Mutational analysis of a minibinder against an HPt domain-containing protein

The target is an HPt domain-containing protein from an unclassified Hyphomicrobium, with the sequence: MLDNPEMLQSEMTPRVAMPARQPAAIDHVHLRRYTMGDLQLEREVLDLFASELPRTLASLQSASTINDWKMAAHTLKGSARTVGAWRVAAAAVDAERISNAIEDPSGKQAVLVSCERAVREAVGYISALAAPQTPSR

The starting minibinder has the sequence: DEDSLFIPQLFRALVKARRRLRRRGRGPSPEEIEEAYEELEEIYQQFKPDGSDEVEDIFDFFLSVIANA

This is the structural model for those sequences.
């Protein structure tokens, strides 16, 4: 019945413990292994990545040859894997797989939307890390 | 595994190179860019004995960062 206490506890527990929380846009465990816990170095590397991402995305968006498209996608993938931006890396792998982007405008557009969304997420995440944490101010 | 023990040195070298390339508020000279590449090459030779994909990704990322400085 609708008011079963045992059902209520069971339903509350699974919903409260939902494990489907999105991972952070940057895998800090991965990056920390590379920087050996040097937080200043982590911040500077993330800053470089955040400034580089829009340029690499623009190169992908403006690519007029298959070679330029592949080079931009490869750069996006390598950069993302370096800092642990796995959703950016996944979108870049999808872009890299499209060897005939100029012959498939719909496929190209779908991949660009995915890359743009992942890049925006990563840049926004990194910006939020640098923001002041005192909301009462 | 052991390559990861030297990766902080590569990151530090690249961050330094990037800071030097923009610290004066003007674009970098060709000589400054070449110095950055030479520093990265020295570090790369220390790390690349096994040619791991992880090290290659890192090197390619930082080369791109220098090229766009």
């Amino acid at each position: 019945m609708l008011d079963n206490p045992e059902m209520l506890q069971s339903e509350m527990t699974p919903r409260v413990a939902m494990p489907a929380r999105q991972p952070a846009a940057i895998d800090h465990v991965h990056l920390r292994r590379y920087t050996m816990g040097d937080l200043q170095l982590e911040r500077e590397v993330l800053d470089l990545f955040a400034s580089e991402l829009p340029r690499t995305l623009a190169s992908l968006q403006s690519a007029s040859t298959i070679n330029d498209w592949k080079m931009a996608a490869h750069t996006l993938k390598g950069s993302a894997r370096t800092v642990g931006a796995w959703r950016v890396a996944a979108a870049a792998v999808d872009a890299e797989r499209i060897s005939n982007a100029i012959e498939d405008p719909s496929g190209k557009q779908a991949v660009l939307v995915s890359c743009e969304r992942a890049v925006r997420e990563a840049v926004g995440y990194i910006s939020a890390l640098a923001a002041p944490q005192t909301p009462s101010r | 595994d052991e390559d990861s023990l030297f990766i902080p040195q590569l990151f530090r070298a690249l961050v330094k190179a990037r800071r030097r390339l923009r610290r004066r508020g003007r674009g970098p000279s060709p000589e400054e860019i070449e110095e950055a590449y030479e520093e990265l090459e020295e570090i790369y030779q220390q790390f690349k004995p096994d040619g791991s994909d992880e090290v290659e990704d890192i090197f390619d990322f930082f080369l791109s960062v220098i090229a766009n400085a």

Every structure and binding outcome described here comes from computation rather than experiment.

There is reason to expect that the first candidate, Ser64Ala, binds the target more strongly than the starting design. On binder helix 3, serine only grazes target Thr75, while alanine grazes both Thr75 and Glu52. Elsewhere, binder Glu54 gains a salt bridge to target Arg33. The light contacts at position 64 explain little, although alanine's preference for helices may contribute. This candidate becomes the running best.

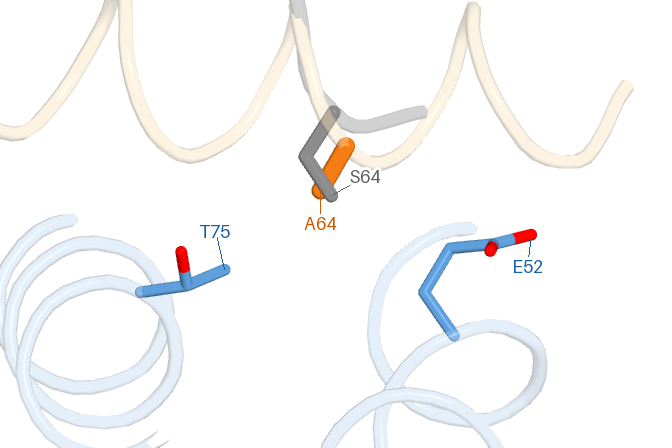
Ser64Ala is shown with the old side chain in gray, the new one in orange, and target Glu52 and Thr75 in blue. The close-ups each come from a single predicted structure, whose polar contacts are dashed; the description keeps to bonds found in a majority of the models.

Bearing Phe11Ala + Glu54Ala, the binder is predicted to bind far less strongly than the running best. Phe11, on helix 1, rests against target Leu31, Tyr34, Thr35, Val45 and Thr82, whereas alanine meets only Leu41. On helix 3, position 54 exchanges its contacts with target Arg33 and Tyr34 for one with Arg81. Nonpolar packing and polar bonds disappear together, so this candidate cannot apportion the loss. Both mutations are discarded.

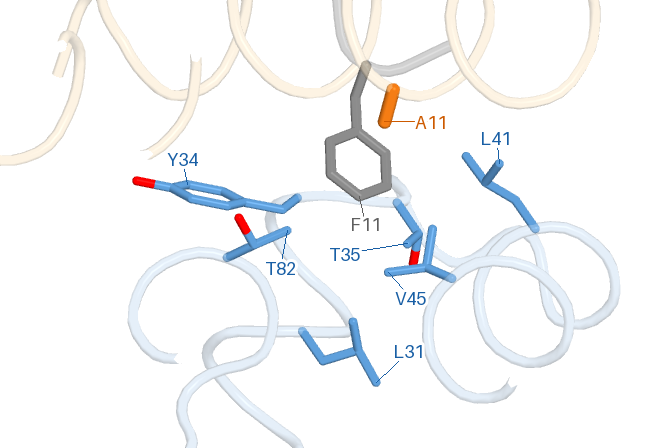
Phe11Ala is shown among target Leu31, Tyr34, Thr35, Leu41, Val45 and Thr82.

Assessed with Glu54Ala alone, the binder is predicted to underperform the running best. Alanine still touches target Tyr34, but it can form neither the hydrogen bond to that residue nor the salt bridge to Arg33, which probably accounts for the decline. Because the double mutant fares much worse, the Phe11 ring appears to make a contribution of its own. Glu54 is retained.

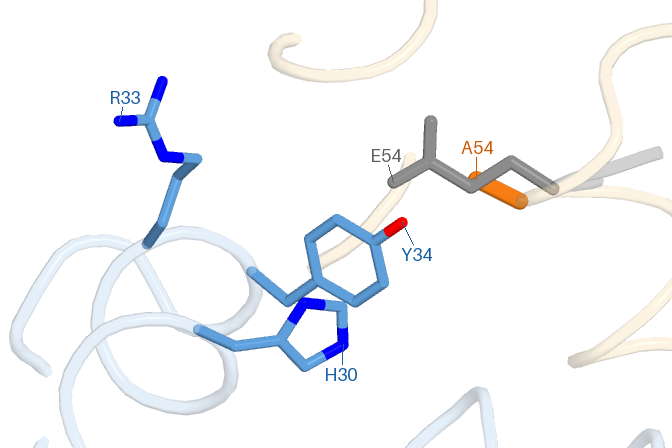
Glu54Ala is shown beside target His30, Arg33 and Tyr34.

Judged against the running best, Arg12His + Asn68Ser confers diminished predicted binding. On helix 1, histidine keeps arginine's contact with target Leu41 but loses the salt bridge to Asp38 and the hydrogen bond to the Thr35 backbone. At the end of helix 3, serine hydrogen-bonds to target Glu52 and Arg55 but no longer lies against Glu52 as asparagine does. Either change could be responsible, and neither is kept.

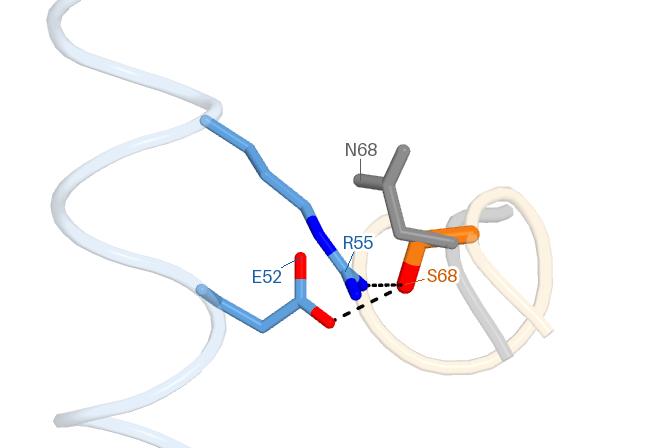
Asn68Ser is shown with target Glu52 and Arg55.

There is reason to expect that Phe61Ile makes binding much weaker. The ring projects from helix 3 onto target Leu48, Phe49, Ser79 and Thr82, and isoleucine reaches all of these except Leu48. Binder Asp57 also loses its backbone hydrogen bond with target Thr82, and binder Glu54 its salt bridge. A smaller, branched side chain plausibly fills this site less well and disturbs the seating of the helix. Phe61 stays.

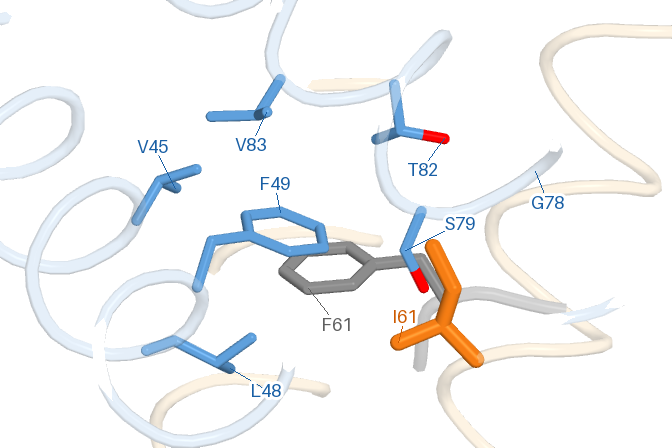
Phe61Ile is shown with nearby target residues, including Leu48, Phe49, Ser79 and Thr82.

Bearing Pro8Ala + Ala64Ser, the binder is expected to bind with about unchanged strength. On helix 1, proline's contact with target Met36 gives way to a backbone-to-backbone hydrogen bond with Tyr34, and binder Leu5 takes up Met36. The restored Ser64 again only brushes target Thr75. Since this reversal undoes an earlier gain, Ala8 may be compensating, but it is not tested alone. The running best keeps Pro8 and Ala64.

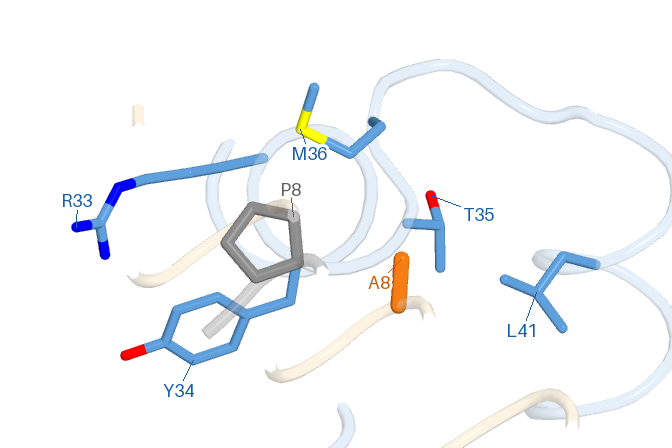
Pro8Ala is shown beside target Arg33, Tyr34, Thr35, Met36 and Leu41.

Assessed with Phe11Trp + Asn68Gln, the binder falls far below the running best in predicted binding. Tryptophan keeps target Val45 and Thr82 and adds Leu41, but loses Leu31, Tyr34 and Thr35, while binder Glu54 loses its polar bonds to target Arg33 and Tyr34. Glutamine merely skims target Glu52 and Arg55, where asparagine forms hydrogen bonds. Both replacements may be too large for their sites, though their effects cannot be separated. The pair is rejected.

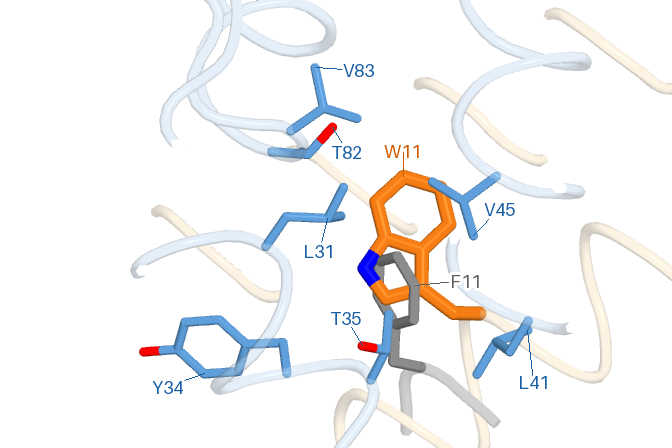
Phe11Trp is shown among target residues including Leu31, Tyr34, Leu41, Val45 and Thr82.

Judged against the running best, Arg12Met + Asp60Thr confers improved predicted binding. Methionine keeps the contact with target Leu41 and gives up arginine's bonds to Thr35 and Asp38, which therefore seem dispensable. On helix 3, Asp60 hydrogen-bonds to target His74, whereas threonine settles against His74, Thr75 and Gly78. Uncharged side chains that offer packing surface may suit these sites, but the credit belongs to the pair. Both mutations enter the running best.

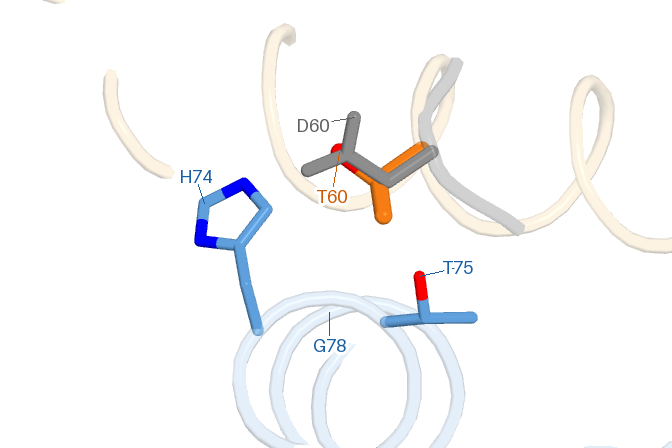
Asp60Thr is shown with target His74, Thr75 and Gly78.

There is reason to expect that Pro8Lys makes binding weaker. Proline touches only target Met36, while lysine extends across Thr35, Met36 and Leu41, and binder Phe11 gains a contact with target Thr35. These added contacts do not explain the decline. One possibility is that a long, flexible, charged side chain is costly to confine against this largely nonpolar patch. Proline is retained.

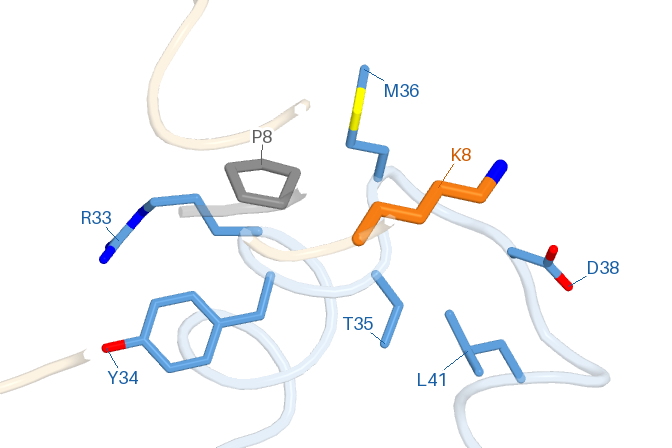
Pro8Lys is shown with nearby target residues, including Thr35, Met36 and Leu41.

Bearing Ser4Pro + Val65Leu, the binder is predicted to bind more strongly. Position 4, in the loop before helix 1, makes no lasting target contact with either residue. On helix 3, valine touches target Leu48, and the longer leucine spans Leu48 and Glu52. Binder Asn68 also regains its packing against target Glu52, while binder Phe61 loses target Leu48. Leucine's reach is the visible explanation, but proline may help by stiffening the loop. Both are carried forward.

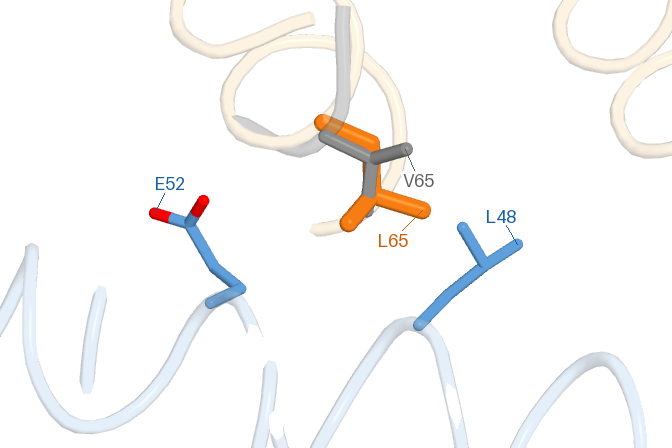
Val65Leu is shown with target Leu48 and Glu52.

Assessed on this new background, Pro8Lys is predicted to underperform the running best by a wide margin. Where proline meets only target Met36, lysine again adds Thr35 and Leu41 and now forms a salt bridge with Asp38. However, binder Glu54 loses its bonds to target Arg33 and Tyr34, and binder Arg19 no longer rests on target Glu44. Accommodating lysine seems to cost more elsewhere than the new charge pair returns, and the mutation is dropped.

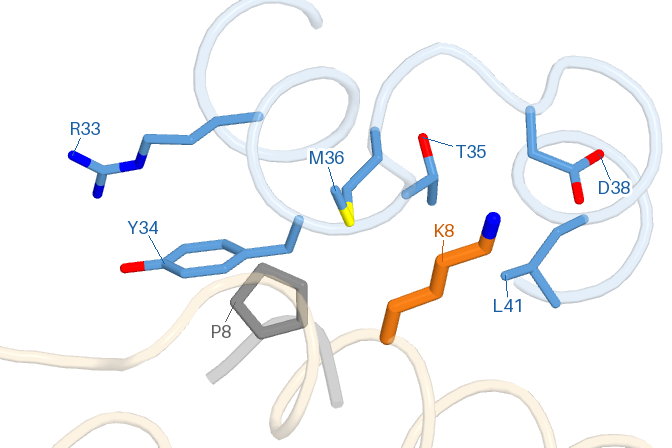
Pro8Lys is shown beside target Arg33, Tyr34, Thr35, Met36, Asp38 and Leu41.

Judged against the running best, Phe11Leu confers diminished computed binding. Leucine preserves the ring's contacts with target Tyr34 and Val45 and adds Leu41. Other contacts along helix 1 shift, with binder Leu5 leaving target Met36 and binder Leu14 meeting target Leu48. Hydrophobic character alone appears insufficient here, perhaps because a flat ring fits against the target's Tyr34 better than a branched chain does. Phe11 remains.

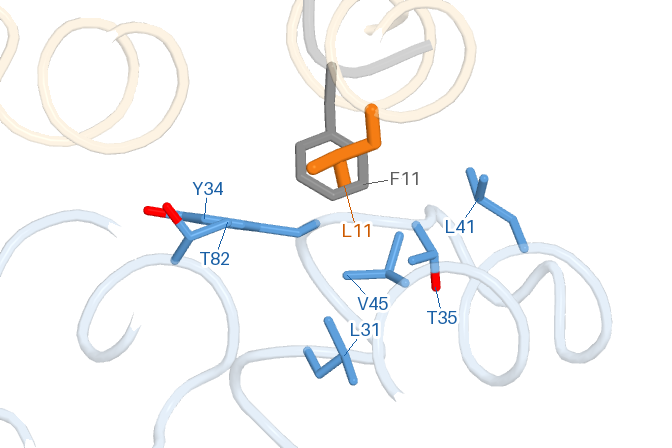
Phe11Leu is shown among target residues including Tyr34, Leu41 and Val45.

There is reason to expect that Asp53Glu makes binding neither stronger nor weaker. Aspartate, on helix 3, scarcely reaches target Arg81, and the extra methylene of glutamate allows a salt bridge. That arginine already pairs with binder Asp57, so a second acidic partner may add too little to repay the loss of hydration and side-chain freedom. The mutation is not adopted.

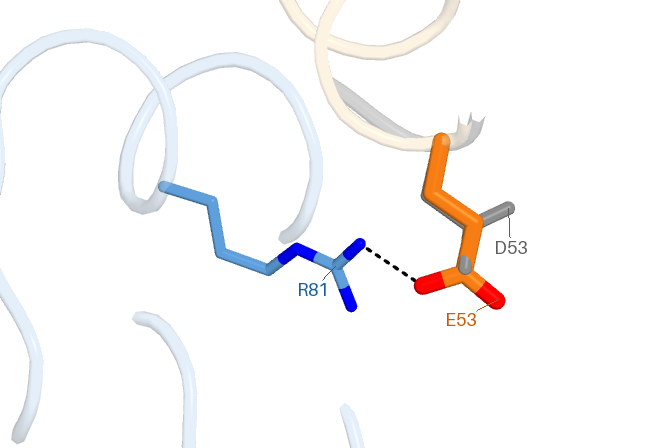
Asp53Glu is shown with target Arg81.

Bearing Ile7Leu + Pro8Lys, the binder is expected to bind far less strongly. At position 7 on helix 1, leucine lies against target Tyr34 as isoleucine does. Lysine again spreads beyond target Met36 to Thr35 and Leu41 and pairs with Asp38, while binder Glu54 loses its salt bridge and binder Ile58 leaves target Tyr34. The resemblance to Pro8Lys alone points to lysine as the likely cause. Neither mutation is kept.

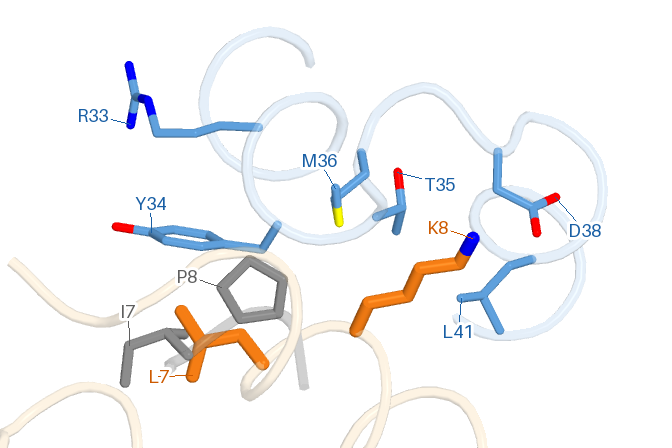
Ile7Leu + Pro8Lys is shown with target Arg33, Tyr34, Thr35, Met36, Asp38 and Leu41.

Assessed with Asp1Ser + Gly27Arg, the binder is predicted to perform like the running best. Both positions lie in binder loops and make no persistent contact with the target before or after mutation. Binder Arg19 loses its packing against target Glu44, but neither this nor the more positive net charge has an evident effect. The running best is unchanged.

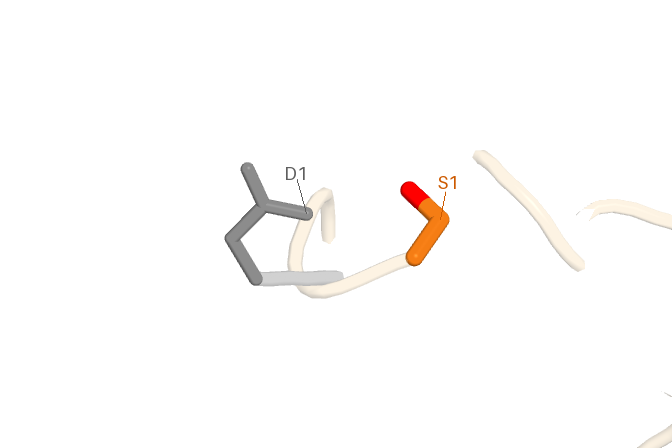
Asp1Ser is shown with the old binder laid onto the new pose and no target residue near enough to draw.

Judged against the running best, Ile7Leu alone confers essentially no change in predicted binding. Both isomers rest on target Tyr34, which seems to accept either branching pattern. This supports attributing the loss with Ile7Leu + Pro8Lys to the lysine. Ile7 is retained.

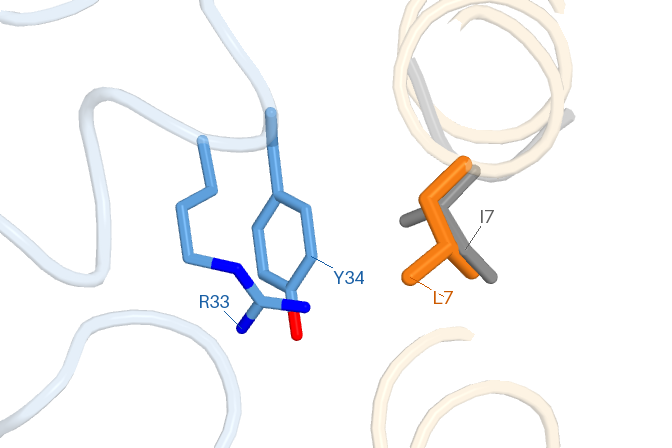
Ile7Leu is shown beside target Arg33 and Tyr34.

The best design overall carries Ser4Pro + Arg12Met + Asp60Thr + Ser64Ala + Val65Leu. Its interface is modelled with confidence, and it is predicted to bind far better than the starting design.

Its sequence is: DEDPLFIPQLFMALVKARRRLRRRGRGPSPEEIEEAYEELEEIYQQFKPDGSDEVEDIFTFFLALIANA

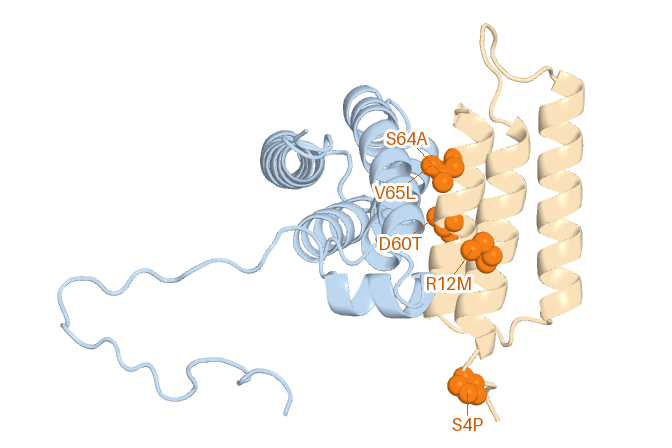
The whole final complex is shown with the target in pale blue, the binder in pale orange, and the side chains that differ from the start as orange spheres.

The predictions favor a binder that presents a phenylalanine from each of two helices: Phe11 against target Tyr34 and Val45, and Phe61 against target Val45, Phe49, Ser79, Thr82 and Val83. They also favor glutamate at binder position 54, where it bonds to target Arg33 and Tyr34. Binder Asp57 pairs with target Arg81, and binder Arg19 with target Glu44, although neither is tested by mutation.

Around this core, the predictions favor uncharged packing residues: Met12 on target Leu41, Thr60 on target His74, Thr75 and Gly78, Ala64 on target Glu52, and Leu65 on target Leu48 and Glu52. Of these, only Ala64 is introduced alone. Binder position 7 accepts isoleucine or leucine, and position 8 appears to suit a compact residue such as proline. Asparagine remains the best-supported choice at position 68, though its replacements occur only in pairs.

The changes to avoid, on these predictions, are aliphatic replacements for either phenylalanine, removal of the Glu54 carboxylate, and lysine at position 8. Tryptophan at position 11 is also suspect. Additional salt bridges to target Asp38 or Arg81 bring no predicted gain, and neither do the paired loop mutations at binder positions 1 and 27.